# Shaping a helical minibinder against a ubiquitin-like protein

The starting design is a 74-residue minibinder whose three helices lie against a putative eukaryotic ubiquitin-like protein. All structures here are modeled, and every effect on binding is a prediction rather than a measurement.

Target sequence: MDKSNQKKYKRKSRTRSRNEEKFGPAKKLEQKGPEKLQGVSSYNPVMIEVIVNDRMGKKERIKCLPTDTIGIFKKLIQAKTGTRSEKIKLQKWHQVFKDHITLEDYEIHDGMSLEMYYN

Starting binder sequence: SPNFSKEQIEAQEDIVKRIRSLAELFKKENGKLSPSIIRTLYVAGYSMADDYGFPEELKKELEKEMDKIIKELQ

This is the structural model for those sequences.
């Protein structure tokens, strides 16, 4: 089973009735609000989507929390793509992102695009 | 379990495997699953479910599987 390559989208529409009410609409989450996130003691969790571009122009959209560190974010990339997180270098322009600093501390916001390189 | 297609079952199994692997990695690095890491794990699972277009019933099954993983690893 090639789990690392089969997680890519099957061009599924995100527009089935759009009513996963179990996740309740937090205003920041479009049509889906995660009930479990609310119950995990994090009040008002805001998910963001960050875009990661590699040198070959391949883009991945990674949903995450602004409070995630860069190190955690690299592991989210690994979970989605199979790329070993310890081999990932992330930067934007000339700013190389350090693993222990959070996305929000780097002011990485929803929809931002980061550059991915391999060490 | 509800009646799900083969593709839906395989997608759920894929997400569960990835979430378990991720949770184990976080636990190895931090010794325990902190509340912030637990939130991150649920976000990852729900995000993958959204990418696959899971119906609510399948999201509920995924939640149960994630609950088990987190309980086992705490």
């Amino acid at each position: 089973m090639d789990k690392s390559n089969q997680k890519k989208y099957k061009r599924k529409s995100r527009t089935r009735s759009r009513n996963e009410e179990k996740f309740g609409p937090a205003k920041k989450l479009e049509q889906k609000g995660p009930e479990k996130l609310q119950g995990v003691s994090s009040y008002n969790p805001v998910m963001i989507e960050v875009i990661v571009n590699d040198r070959m122009g391949k883009k991945e959209r990674i949903k995450c929390l602004p409070t995630d560190t860069i190190g955690i974010f690299k592991k989210l990339i690994q979970a989605k793509t199979g790329t070993r997180s310890e081999k990932i270098k992330l930067q934007k322009w000339h700013q190389v992102f350090k693993d222990h600093i959070t996305l929000e501390d780097y002011e990485i916001h929803d929809g931002m695009s980061l550059e991915m390189y391999y060490n | 379990s509800p009646n799900f297609s083969k593709e839906q079952i395989e997608a759920q199994e894929d997400i569960v495997k990835r979430i378990r692997s991720l949770a184990e990695l976080f636990k190895k690095e931090n010794g325990k699953l902190s509340p912030s890491i637990i939130r991150t794990l649920y976000v990852a699972g729900y995000s993958m479910a959204d990418d696959y277009g899971f119906p609510e019933e399948l999201k509920k099954e995924l939640e149960k599987e994630m609950d088990k993983i987190i309980k086992e690893l705490q």

Binder helix 1 gathers L22, L25 and F26 around target K75, whose charge pairs with binder E29. On helix 2, T40 hydrogen-bonds to target D68, V43 sits against a patch including target M47, K63 and L65, and D51 forms a salt bridge with target K80. Helix 3 reaches target K36 through E63 and D67.

## Helix 2 and its neighbors

Design 1 combines D51Y and E56T, which in silico should lower affinity sharply. Tyrosine removes the charge that pairs with target K80, while binder E56 has no lasting contact to lose. No reliable complex emerges, so the lost salt bridge is only the likelier cause.

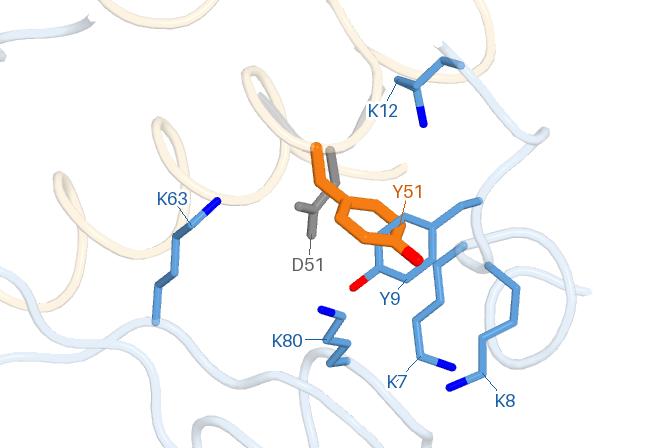
D51Y overlaid on the earlier pose near target K12, K63 and K80, with the old side chain gray, the new one orange and target residues blue. Each close-up shows one of several predicted models, with close polar atoms joined by dashes; the text goes by what most predictions agree on, which may be fewer bonds.

If R18Y and R39T are introduced, as in design 2, binding is predicted to weaken greatly. Binder R18 grazes target A79 and K80, and binder R39 rests on target L37 and V40. With both long, positive side chains replaced, the binder's placement is uncertain, and neither mutation can be singled out.

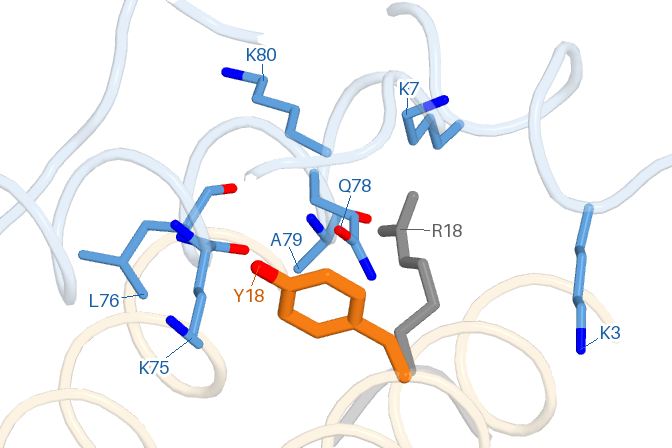
R18Y overlaid near target Q78, A79 and K80.

Checked in silico, design 3, V43I, looks like a downgrade. The valine touches target L37, M47, K63, C64 and L65. An extra carbon may be hard to accommodate in this particular arrangement, but there is no dependable pose to confirm it.

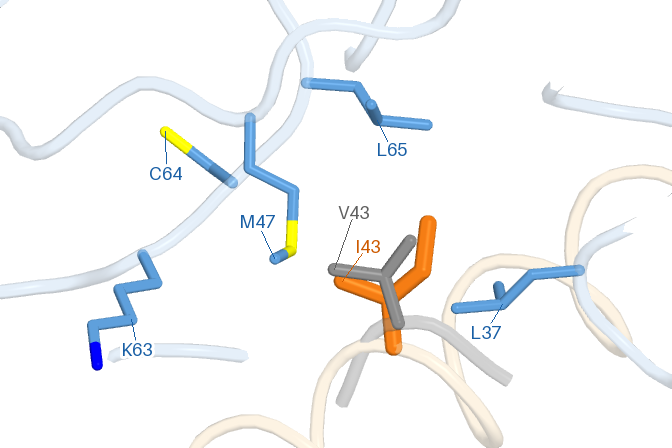
V43I beside target L37, M47, K63, C64 and L65.

Design 4, T40Y with Y46F, is predicted to fall far below the running best, still the starting design. Binder T40 bonds to target D68 and touches target L76, while binder Y46 lies on target P34 and K36. A bulky ring may not fit the threonine's place, though the paired mutations and an unsettled pose leave this open.

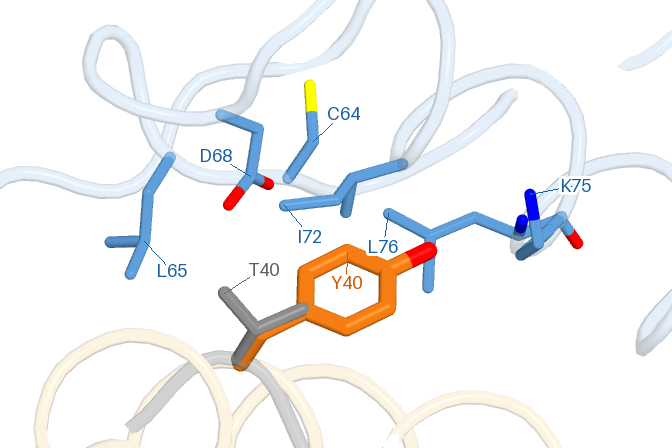
T40Y overlaid near target D68, I72 and L76.

## Along the target helix from I72 to K80

Design 5 pairs F26L with E63S, and in silico it should raise affinity. The smaller leucine keeps the ring's contact with target K75 but gives up target I72, and the serine lets go of target K36. The binder shifts: its Y42 and D67 also leave K36, and its V43 leaves target L37. In exchange, binder E29, T40 and M48 gain packing against target K75, D68 and A79, respectively. This reseating may explain the gain, and both mutations are carried forward.

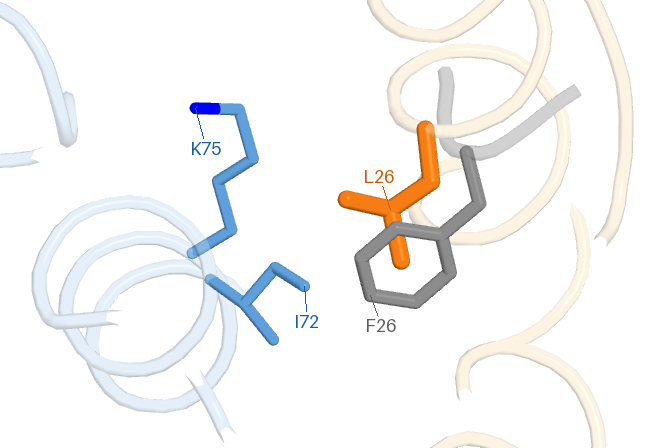
F26L beside target I72 and K75.

If D51Y is introduced alone, as in design 6, binding is expected to weaken severely. The binder no longer finds a convincing position. This time the mutation is isolated, suggesting that a neutral ring cannot replace the carboxylate facing target K80.

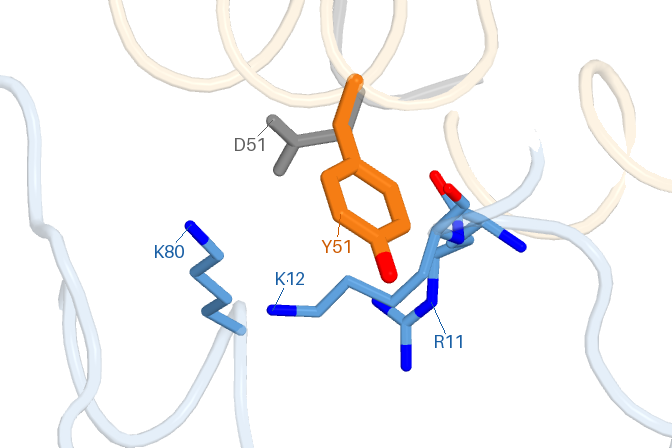
D51Y overlaid near target R11, K12 and K80.

Design 7, S36A with M48R, looks in silico like a major downgrade. Binder S36 only brushes target L65, whereas binder M48 covers target A79. Placing a charge against that small nonpolar residue is a plausible cause, but the pose is unreliable and S36A may contribute.

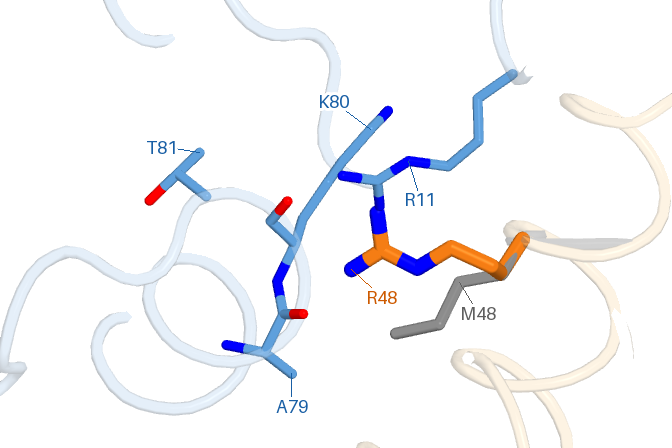
M48R overlaid near target A79, K80 and T81.

For design 8, R18S, prediction places the binder far below the running best. Binder R18 now hydrogen-bonds to the backbone of target A79 and K80, probably exploiting carbonyls exposed at the helix end. Serine is presumably too short to reach them, and no clear binding mode remains.

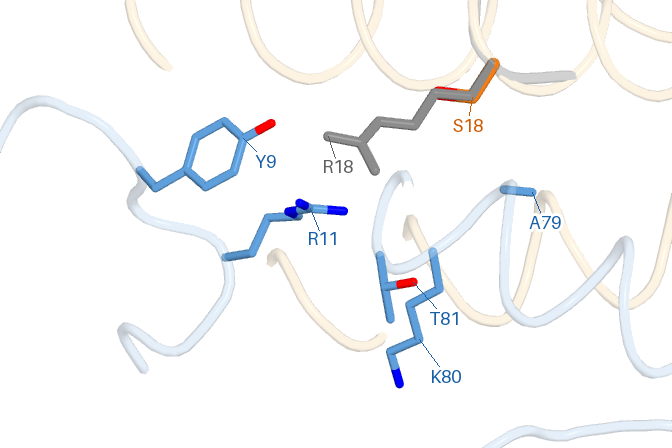
R18S overlaid near target A79, K80 and T81.

In silico, L26R and K59A in design 9 should lower affinity steeply. Binder L26 lies against target K75, while binder K59 hardly meets target L29. The complex is poorly defined, but setting an arginine beside the target's lysine seems the more damaging change.

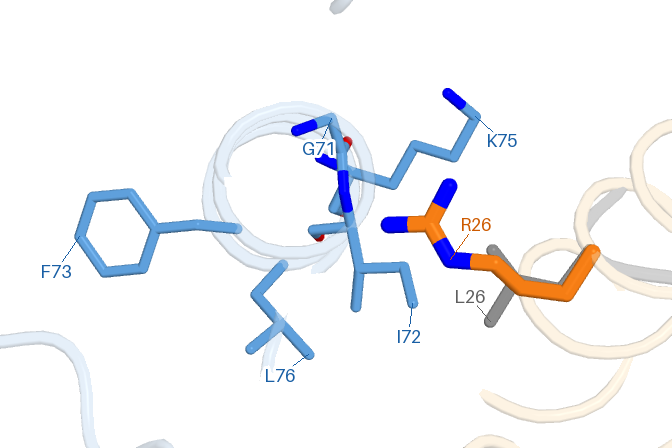
L26R overlaid near target I72, K75 and L76.

With E29R, design 10 is predicted to bind much more weakly. The glutamate both lies along target K75 and pairs with its charge. Reversing that charge probably turns attraction into repulsion, and the binder cannot be placed with confidence.

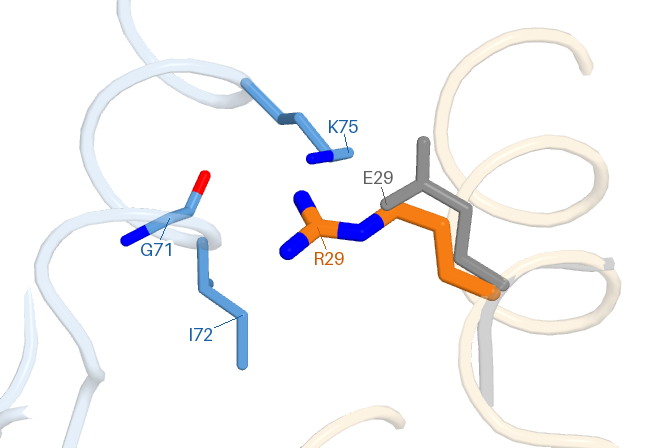
E29R overlaid near target G71, I72 and K75.

## The rim and the patch around target L65

Checked in silico, L25M with R39V in design 11 looks like an upgrade. The flexible methionine keeps the leucine's contact with target K75 and also reaches target Q78. Where the arginine merely skims target L65, valine settles against it and target L37, although binder V43 loses L65 as the pose moves. Better nonpolar packing at either site could be responsible, and both mutations join the running best.

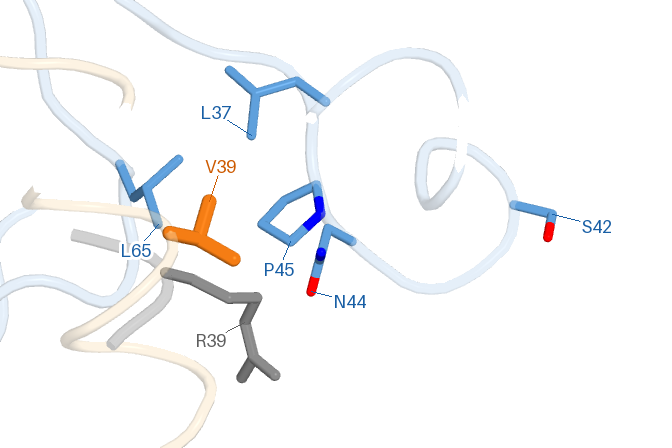
R39V beside target L37, P45 and L65.

Design 12, A11G with R18Q, ranks far below the running best in predicted binding. Glutamine loses the arginine's backbone hydrogen bonds and only grazes target A79, which binder L22 also leaves as the pose shifts. This again suggests a need for arginine's reach. Binder position 11 has no steady contact either way, but glycine could also loosen helix 1.

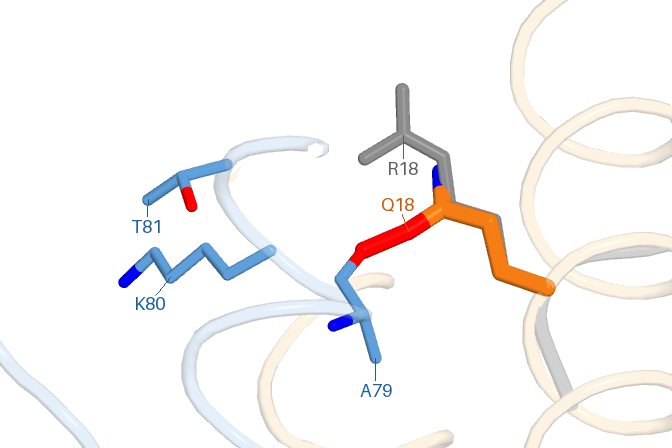
R18Q beside target A79, K80 and T81.

Design 13 repeats V43I, which in silico should now raise affinity. Here the valine touches only target M47 and K63; isoleucine keeps both and recovers target L65 in an adjusted pose. The mutation that hurt in design 3 is carried forward, perhaps because the intervening shifts have left room for its extra carbon.

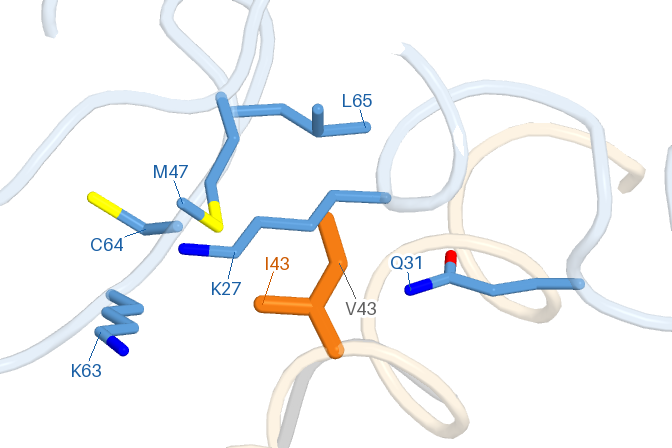
V43I near target M47, K63 and L65, with the old binder laid onto the new pose.

If Y46F and K60E are introduced, as in design 14, predicted binding stays about the same. Although the pose shifts, neither position holds a steady contact before or after, which may explain the tolerance. Neither mutation is kept.

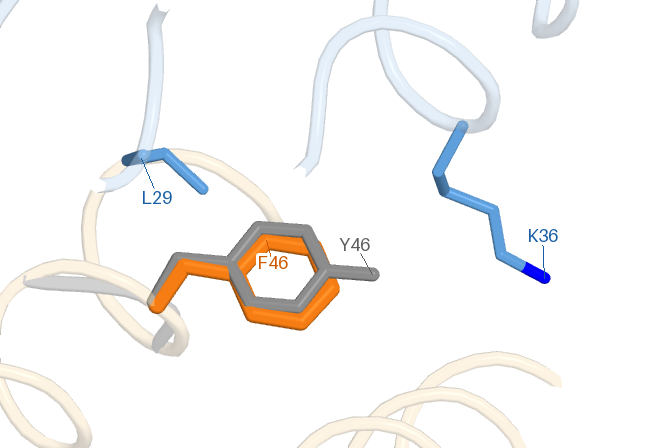
Y46F near target L29 and K36, with the old binder laid onto the new pose.

## The surface around target I72 and K75

Design 15, L22H, looks in silico like a severe downgrade. The leucine spans target K75, L76 and A79, a largely nonpolar surface once the lysine's hydrocarbon stem is included. A flat, polar histidine probably suits it poorly, and no trustworthy pose results.

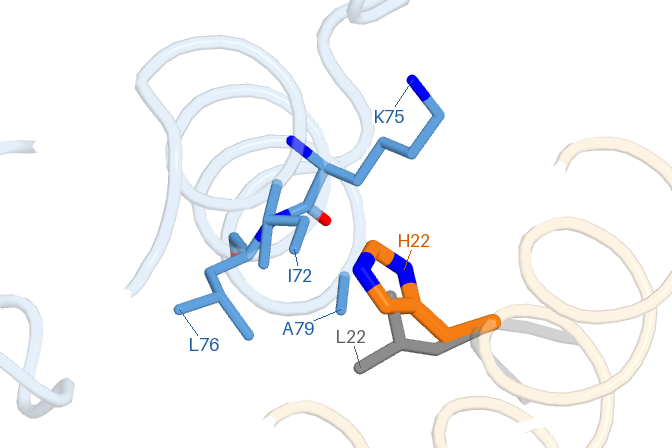
L22H overlaid near target K75, L76 and A79.

For L22K with M25R, design 16, prediction puts binding far below the running best. The original side chains cover target K75, L76, Q78 and A79. Their replacements would bring positive charges around K75, a likely source of repulsion, though the uncertain complex cannot show each one's share.

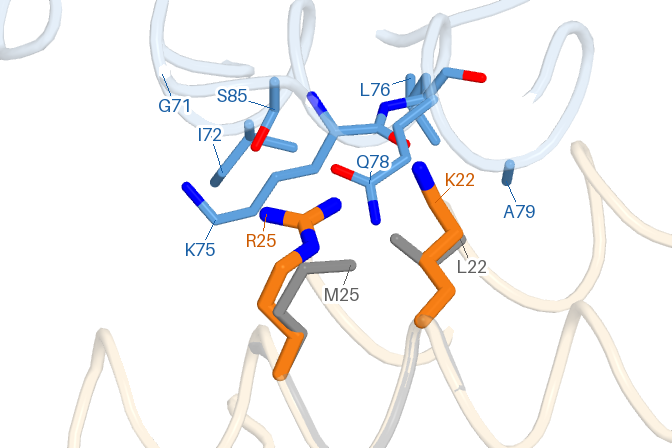
L22K and M25R overlaid near target K75, L76, Q78 and A79.

In silico, I37Y in design 17 should lower affinity. Tyrosine touches target I72 just as isoleucine does, but the binder shifts and its L26 loses target K75. The larger ring seems to keep its own contact at a neighbor's expense, so isoleucine stays.

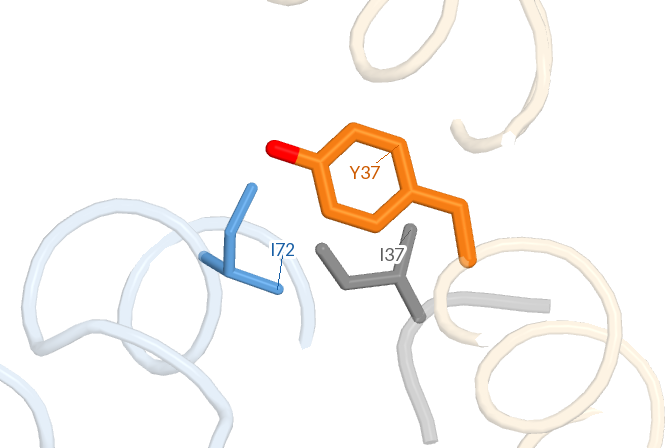
I37Y beside target I72.

## The interface as a whole

The overall best is design 13, carrying L25M, F26L, R39V, V43I and E63S. It is predicted to bind far better than the starting design, and its interface is modeled with confidence.

Final binder sequence: SPNFSKEQIEAQEDIVKRIRSLAEMLKKENGKLSPSIIVTLYIAGYSMADDYGFPEELKKELSKEMDKIIKELQ

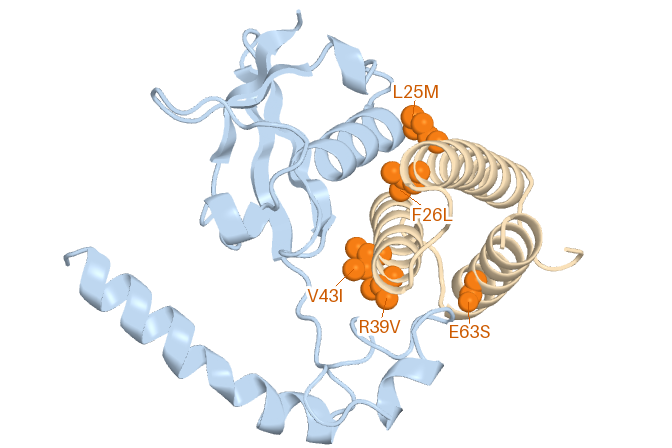
The final complex, with the target pale blue, the binder pale orange and side chains that differ from the start as orange spheres.

The predictions favor nonpolar cover for the target helix from I72 to A79, supplied by binder L22, M25, L26, I37 and M48. Polar anchors surround this cover: acidic binder E29 and D51 meet target K75 and K80, the small hydroxyl-bearing T40 bonds to target D68, and the long R18 reaches the backbone of target A79 and K80. Alongside, the branched binder residues V39 and I43 share target L65, with I43 also covering target M47 and K63.

The predictions disfavor positive or polar replacements around target K75, loss of the binder's arginine at 18 or acid at 51, and a bulky ring at 37. Tyrosine at binder position 40 and arginine at 48 are suspect too, though each appears only alongside another mutation. As V43I shows, the preferred size of a side chain can change, so a packing mutation is worth revisiting once the binder has moved.